Client: An aspartate sits in a loop of my target, the 3-hydroxyacyl-ACP dehydratase FabZ from Clostridia, hydrogen-bonded by three residues of my antibody Fv.

Target: MLYDREAIKQVLPHREPFLLIDTIEAIQDKTIIGTKQVTGDEFWVPGHFPQEPVMPGVLICETIAQIGAFYVLSRPEYKGKIAYFGRMDKVRFKNKVVPGDLLRLEVTIGKMRGPVGFGEGKAYVGDKLCCSLEMTFAIGDADAGAKE

Starting Fv: VH: EVQLQQSGPELVQPGASVKISCKTSGYSFFIFNIHWVKQSHGKSLEWIGGIDPARDETSYKQSFKDKATLTVDKSSSTAYMELNSLTSEDSAVYYCATSRLVYWGQGTLVTVSA VL: DILLTQSPAILSVSPGERVSFSCRASQSVGEELHWFQQRINGSPRLLIEYADILESGIPSRFSGSGSGTDFTLTINSVESEDIADYYCQQSYSDTITFGSGTKLEIK

Predicted structure:
């Protein structure tokens, strides 16, 4: 484990209940690996779905994105910045994620063109692929409109 | 960096046992399952079994249930495979690999001499 | 156990050619079919997971297709570093199995 939740908060602006990632485990070349322990206490569990709790696909995507954002925003030149989604492409869901699962997020950041970047993200439980996607993101100031 | 480092080559006599180690580093030990794979010279890959270190759960290919024993030592982030009652048919390279068989050890050559 | 049959056993091609590797499963594995490369004296290397998802860091000349029982790995323009053995692997059942392999040679 490289970073816990407290260390992650020093890089990411996300906070409870929307800080979804728990750990950063490894950073190797342009790939970052992190985890989320999915619990019975997640905010979505009562409603999605009461008879069969399953992690919403869009929240799996957000969890992947937070891992990618950590990789990018941990760089000194981006301190204090925010990463904004531009788009997500080729989003596929293969296996369900349920309370009790340890979700492993693996994100590879590709080319950067100025403040715009590209990445690939995948979420796993053990050997099972749960989600794969491609993403485009932009880096900007937290209050960009306010300082024009 | 995610790394799996296996113990060195073994030359053993028929009927003996051998215990191969797979030391992991660069990640928290519990986030990946560890699989073991056999490859005899000039032959395909054969899955032996896997272990989930978070749950201490093992699975084995039926043909290896009486041959192989998979264990972990969480304190040293090391997985082990013990092969018992060795015969010449057990001579092979043995690999450990993480979940999805993505990160692999370098292989351990086991030679069972007559 | 699910038997994976790879054909042909040997492919011999010139650099720049397109090649395809076949893997047939004895029963449906859905999309849970994965492809590996193994160079001489090397450990296996994951190329493709879930039939058509390229592993990070793998060149785009590699692609995969298929579902159920019939699967194909394709190299659209073979390079000399692609000389290796290629294996399919299924994860549909609790017992993981590999195919017999296809050796890629350069003429």
């Amino acid at each position: 484990m490289l970073y816990d939740r407290e260390a992650i908060k020093q890089v990411l602006p996300h906070r409870e209940p929307f800080l979804l990632i728990d750990t950063i485990e490894a950073i190797q070349d342009k790939t970052i690996i992190g985890t989320k322990q999915v619990t019975g206490d997640e905010f979505w569990v009562p409603g999605h779905f009461p008879q069969e709790p399953v992690m919403p696909g869009v929240l799996i995507c957000e969890t992947i994105a937070q891992i990618g954002a950590f990789y990018v925003l941990s760089r000194p030149e981006y301190k204090g910045k925010i990463a904004y989604f531009g788009r997500m492409d080729k989003v596929r869901f293969k296996n369900k994620v349920v309370p009790g699962d340890l979700l492993r997020l693996e994100v590879t950041i590709g080319k950067m063109r100025g403040p715009v970047g590209f990445g690939e993200g995948k979420a796993y439980v053990g050997d099972k692929l749960c989600c794969s996607l491609e993403m485009t993101f932009a880096i900007g100031d937290a209050d960009a409109g306010a300082k024009e | 960096e995610v790394q799996l480092q296996q113990s060195g080559p073994e030359l053993v006599q028929p009927g003996a046992s051998v215990k191969i180690s797979c030391k992991t580093s660069g990640y928290s030990f519990f986030i990946f399952n560890i699989h073991w794979v056999k490859q005899s010279h000039g032959k395909s890959l054969e899955w032996i079994g896997g272990i989930d270190p978070a749950r201490d759960e093992t699975s084995y290919k039926q043909s290896f249930k009486d041959k192989a024993t998979l264990t972990v030592d969480k304190s040293s982030s090391t997985a082990y495979m013990e092969l018992n009652s060795l015969t010449s048919e057990d001579s092979a390279v043995y690999y450990c690999a993480t979940s999805r068989l993505v990160y692999w050890g370098q292989g351990t050559l086991v030679t069972v001499s007559a | 156990d699910i038997l994976l049959t790879q054909s042909p056993a040997i492919l011999s091609v010139s650099p720049g050619e397109r090649v395809s590797f076949s893997c047939r499963a004895s029963q449906s594995v859905g999309e849970e079919l994965h492809w590996f490369q193994q160079r001489i004296n090397g450990s296996p290397r994951l190329l493709i997971e879930y039939a058509d998802i390229l592993e990070s860091g793998i060149p785009s000349r590699f692609s995969g297709s298929g579902s159920g029982t019939d699967f194909t790995l394709t190299i659209n323009s073979v390079e000399s570093e692609d000389i290796a053995d290629y294996y399919c692997q299924q994860s549909y059942s609790d017992t993981i199995t590999f195919g017999s392999g296809t050796k890629l040679e350069i003429k």

Consultant: That is D127. Target residues go unprefixed, H: and L: mark the binder's heavy and light chains, and numbering is sequential along each chain. All structures and binding effects here are computed, not measured.

Client: Take S to Q at position H:99 and R to K at H:100. The serine grazes the target; the arginine salt-bridges E106 and hydrogen-bonds Y124 and D127. Is this variant worth pursuing for binding?

Consultant: No, it is predicted to bind far worse than the start, our incumbent. No reliable pose emerges. Lysine may not reproduce arginine's network, though either substitution could be responsible.

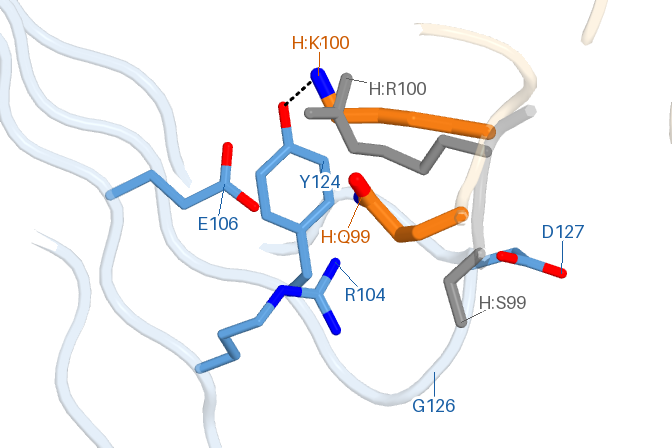
S to Q at H:99 and R to K at H:100 near E106, Y124 and D127, with old side chains gray, new ones orange and target residues blue. The close-ups each come from a single predicted structure, whose polar contacts are dashed; some don't hold up in repeat predictions, and the text doesn't count them.

Client: H:F32 rests against R104. Is binding lost with F to K there, plus S to G at the lightly engaged H:99?

Consultant: Yes, predicted binding declines steeply, leaving no trustworthy pose. Lysine beside R104 could be repelled, and glycine may loosen the loop.

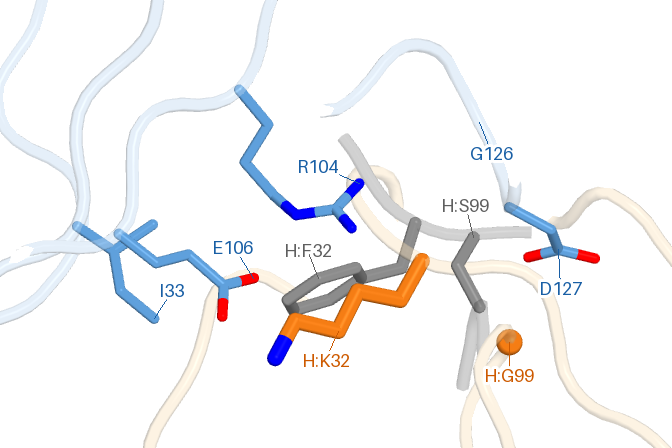
F to K at H:32 and S to G at H:99, near R104 and D127.

Client: Suppose we have S to H at H:28, H to R at H:35 and E to Q at L:31. The originals bond to M1 and E25, to D127, and to K94, respectively. A poorer binder?

Consultant: Yes, a much poorer one in the prediction, with uncertain placement. Glutamine cannot keep the K94 salt bridge, and the larger residues may crowd their partners.

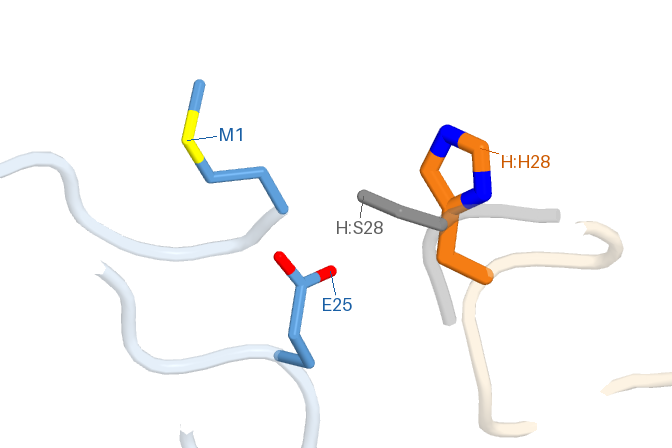
S to H at H:28, beside M1 and E25.

Client: Next, S to P at H:28, S to D at H:99 and Y to G at H:103. H:S28 hydrogen-bonds M1 and E25; the others make glancing contacts. Is binding better, or not?

Consultant: Not. It's computed to be far worse, without a dependable pose. Proline lacks serine's hydroxyl, and aspartate might repel D127.

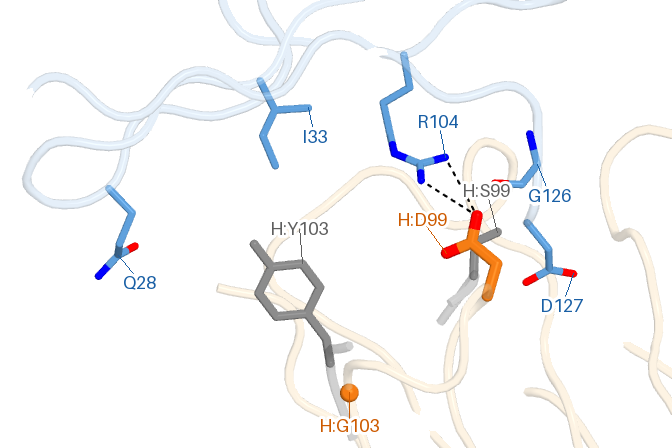
S to D at H:99 and Y to G at H:103, near Q28, I33 and D127.

Client: I'm thinking about I to D at H:31, which lies against E25 and R104, and E to S at L:55, which salt-bridges K122. Worth it?

Consultant: Probably not; binding is predicted to fall sharply. H:D31 only skims R104, L:S55 only skims K122, and heavy-chain contacts with Q28 and M1 disappear. Repulsion from E25 and the missing bridge could both contribute.

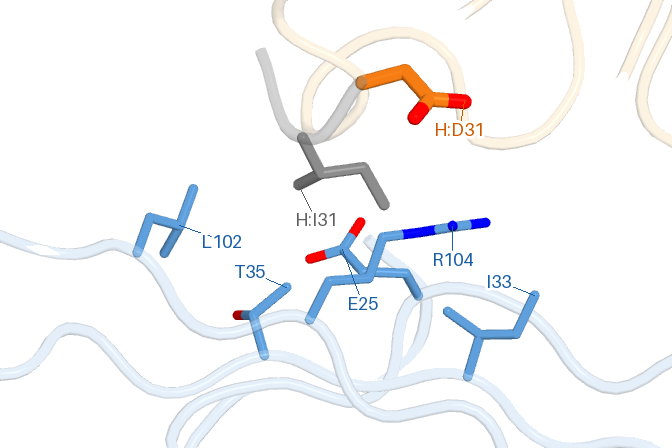
I to D at H:31, among E25, T35, L102 and R104.

Client: H:F32 leans on R104, while L:Y50 covers L129 and hydrogen-bonds its backbone. What is the net effect of F to Y at H:32 with Y to G at L:50?

Consultant: A large predicted loss, with the pose unresolved. Glycine removes the entire side chain facing L129, a plausible cause, though the added hydroxyl at H:32 may also matter.

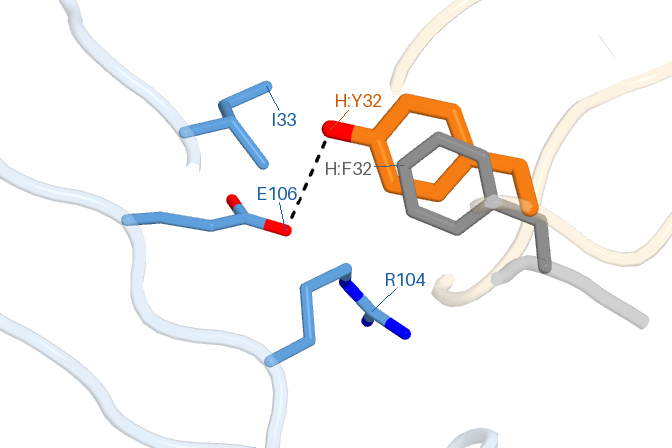
F to Y at H:32, near I33, R104 and E106.

Client: Consider F to W at H:32, E to P at L:31 and I to V at L:53. These alter the R104 packing, the K94 bridge and faint contacts around L129. Worth pursuing?

Consultant: No, modelled binding is far worse, and no pose is convincing. Tryptophan may be too bulky, and proline offers K94 no charge.

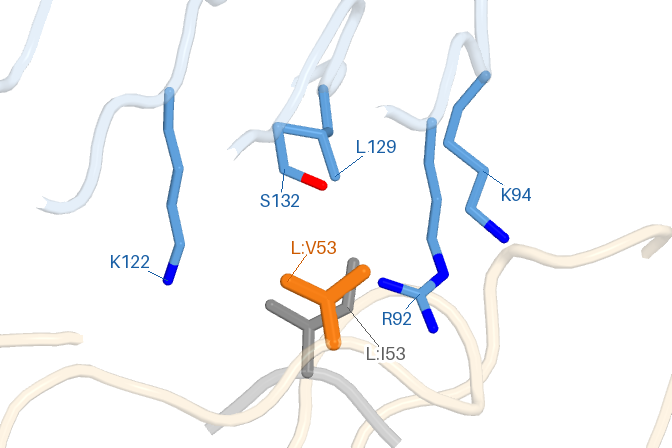
I to V at L:53, near R92, K122 and L129.

Client: H:F30 touches L102, and H:R100 links E106, Y124 and D127. Is binding lost with F to V at H:30 and R to G at H:100?

Consultant: Yes, a severe decline is predicted. The new contacts are unclear, but I suspect the glycine, which can reach neither E106 nor Y124 as arginine does.

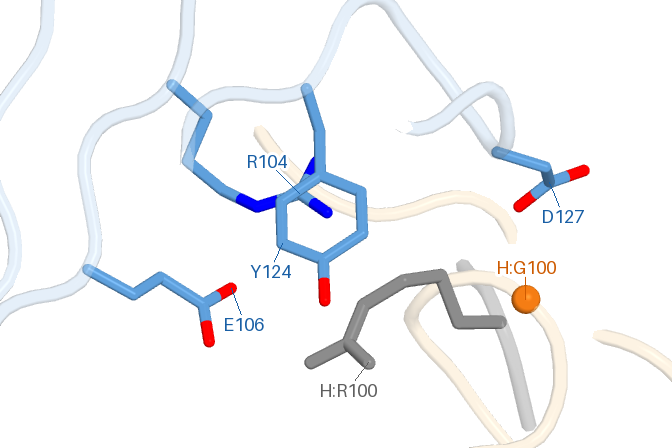
R to G at H:100, facing E106, Y124 and D127.

Client: Suppose Y to Q at L:50, the L129 contact, comes with D to E at L:52, which salt-bridges R92. Would the binder be poorer?

Consultant: Yes, it's expected to be poorer. Glutamate keeps the bridge. Glutamine still touches L129 but hydrogen-bonds K94 instead. H:R100 loses its packing against D127 and L:L54 its bond to K122, suggesting a less favorable seating.

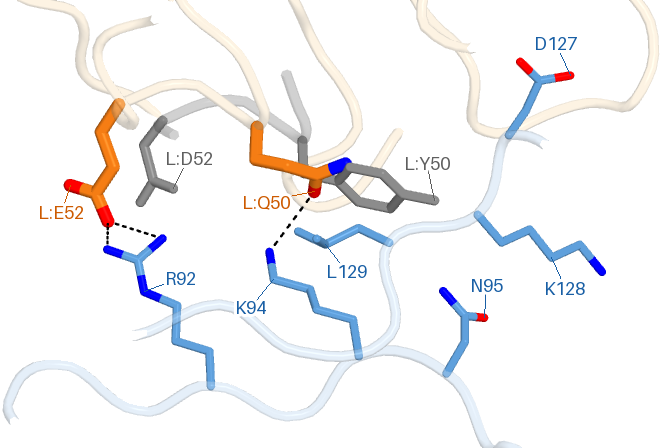
Y to Q at L:50 and D to E at L:52, near R92, K94 and L129.

Client: Now H to K at H:35, Y to D at L:50 and L to V at L:54, whose originals hydrogen-bond D127, L129 and K122, respectively. Is binding better, or not?

Consultant: Not. It's far worse by prediction, with no settled pose. Lysine complements D127 in charge but may lack histidine's geometry, while aspartate probably covers L129 poorly.

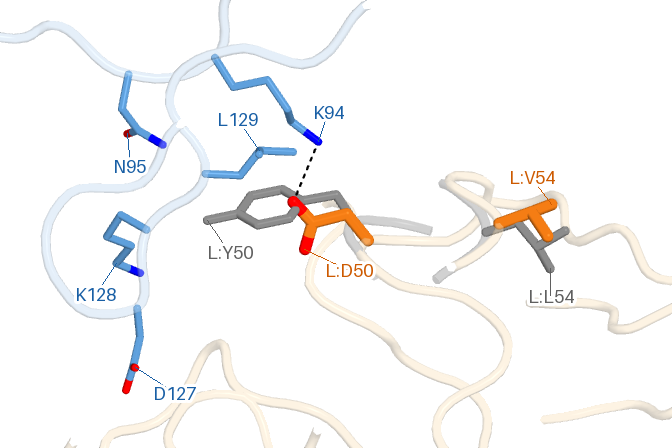
Y to D at L:50 and L to V at L:54, with K94, D127 and L129.

Client: How about R to K at H:55, I to L at L:53 and S to G at L:56? The first two only brush the target; the serine hydrogen-bonds T108. Worth it?

Consultant: Probably, yes. A gain is predicted, and this becomes the incumbent. H:K55 and L:G56 make no lasting contact, L:L53 stays peripheral, and H:F30 leaves L102. The contacts don't explain the gain.

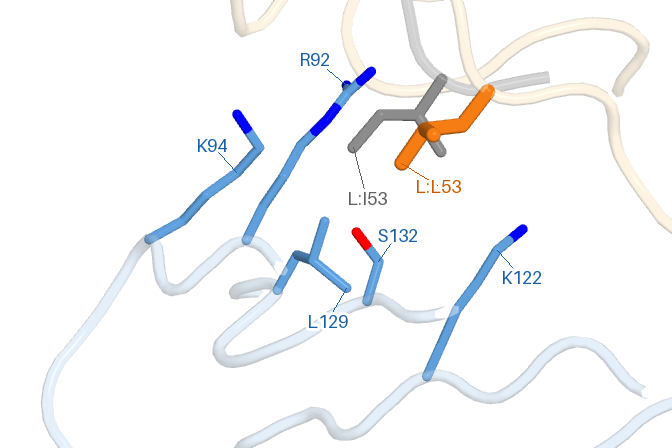
I to L at L:53, near R92, K122, L129 and S132.

Client: H:N33 hydrogen-bonds D127, while L:L53 and L:L54 graze K122. What is the net effect of N to Y at H:33, L to Y at L:53 and L to F at L:54?

Consultant: A large computed loss against the new incumbent. L:Y53 gains contacts with K122 and S132, but H:Y33 trades the D127 bond for packing against G126, and the R92 bridge breaks. The added rings may displace more valuable polar pairings.

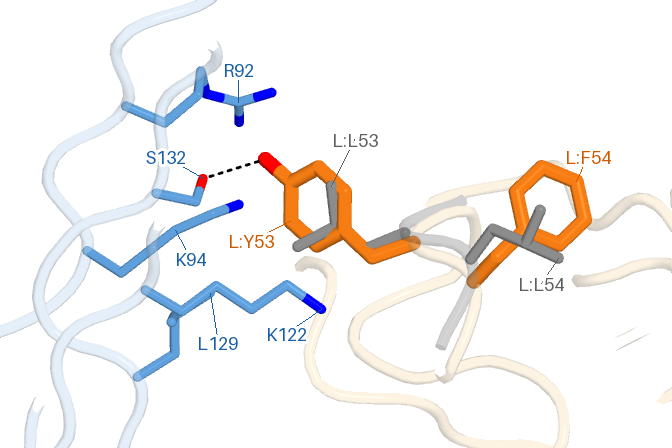
L to Y at L:53 and L to F at L:54, with R92, K122 and S132.

Client: Take I to V at H:31, S to N at H:99 and E to V at L:49. Currently H:I31 contacts E25, T35 and R104, H:S99 touches D127, and L:E49 bonds to K122 and Y124. Is that variant worth pursuing?

Consultant: No, it's predicted to bind worse. H:V31 still packs and H:N99 hydrogen-bonds R104 and E106, but L:V49 scarcely reaches its partners. Losing glutamate's salt bridge and hydrogen bond probably outweighs the additions.

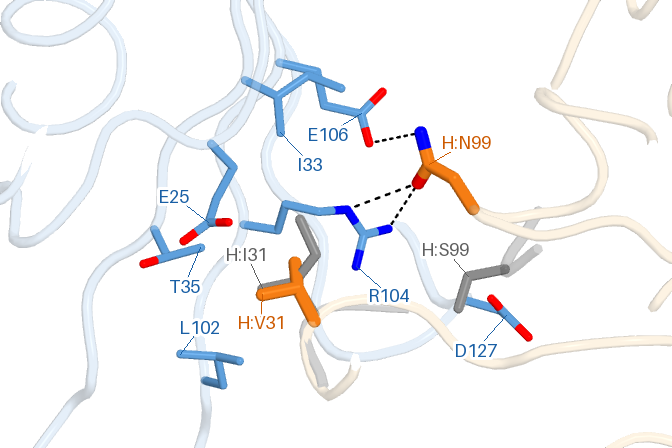
I to V at H:31 and S to N at H:99, near E25, R104 and E106.

Client: Neither H:A54 nor H:T58 steadily touches the target. Is binding lost with A to F at H:54 and T to I at H:58?

Consultant: No, predicted binding is gained, and both join the incumbent. H:F54 settles against L102, and H:F30 returns there, while H:I58 stays clear. Burying that leucine is the likely benefit, though neither substitution is tested alone.

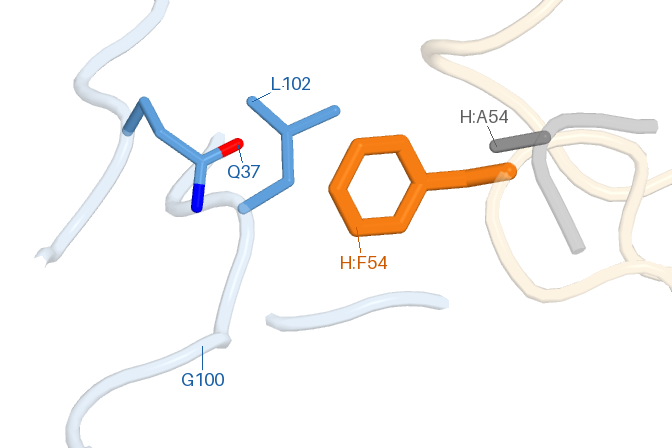
A to F at H:54, near Q37, G100 and L102.

Client: Suppose F to W at H:32, H to F at H:35 and R to H at H:100 are present. Between them, the originals hold R104, E106, Y124 and D127. A poorer binder?

Consultant: Yes, a far poorer one is expected, with no credible pose. Phenylalanine's ring cannot hydrogen-bond D127, and the shorter, mostly neutral histidine is unlikely to bridge E106.

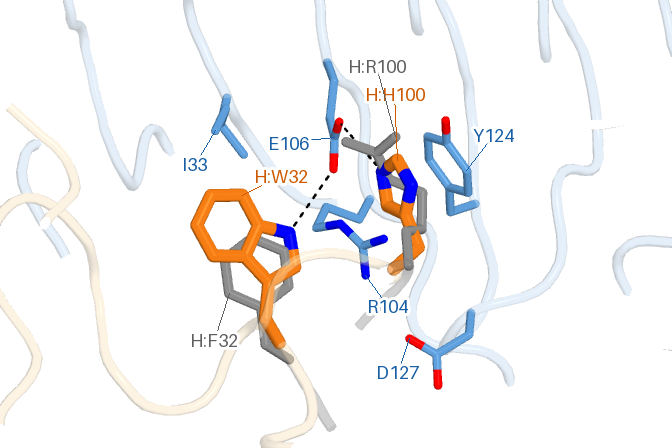
R to H at H:100 and F to W at H:32, near R104, E106 and Y124.

Client: H:F30 lies against L102, and L:L54 skims E120 and K122. Is binding better after F to N at H:30 and L to R at L:54, or not?

Consultant: Better, yes, by prediction, so both are kept. H:N30 hardly meets L102, and H:H35 loses its packing on D127 but keeps the hydrogen bond. L:R54 bonds to K122 through its backbone, which may help but doesn't require arginine, so the explanation is incomplete.

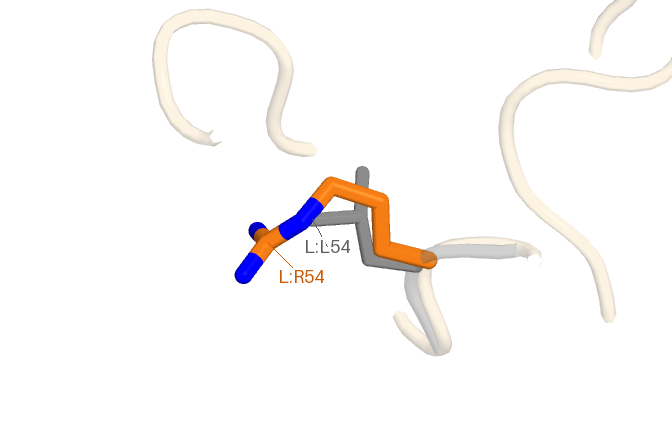
L to R at L:54, with no target residue close enough to draw.

Client: Which design is best overall?

Consultant: That one, predicted to bind far better than the start. It carries H:N30, H:F54, H:K55, H:I58, L:L53, L:R54 and L:G56.

Final Fv: VH: EVQLQQSGPELVQPGASVKISCKTSGYSFNIFNIHWVKQSHGKSLEWIGGIDPFKDEISYKQSFKDKATLTVDKSSSTAYMELNSLTSEDSAVYYCATSRLVYWGQGTLVTVSA VL: DILLTQSPAILSVSPGERVSFSCRASQSVGEELHWFQQRINGSPRLLIEYADLREGGIPSRFSGSGSGTDFTLTINSVESEDIADYYCQQSYSDTITFGSGTKLEIK

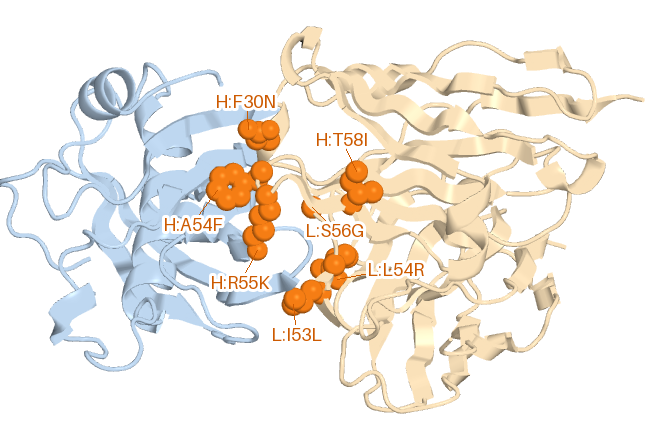
The final complex, with the target pale blue, the binder pale orange and side chains that differ from the start as orange spheres.

Client: So what does this target want?

Consultant: The predictions favor a polar center: H:N33 and H:H35 hydrogen-bonding D127, and arginine at H:100 joining E106, Y124 and D127. They favor acids at L:31, L:49 and L:52, opposite K94, K122 and R92. Around these belong packing side chains: H:I31 and H:F32 against R104, L:Y50 against L129, and H:F54 against L102.

Substitutions come in groups here, so individual roles are inferred. Still, the predictions argue against replacing H:R100, putting charge at H:31 or H:32, removing the L:50 ring, or swapping D127's partners for bulky aromatics. They favor changes at the rim that leave the central hydrogen bonds and salt bridges intact.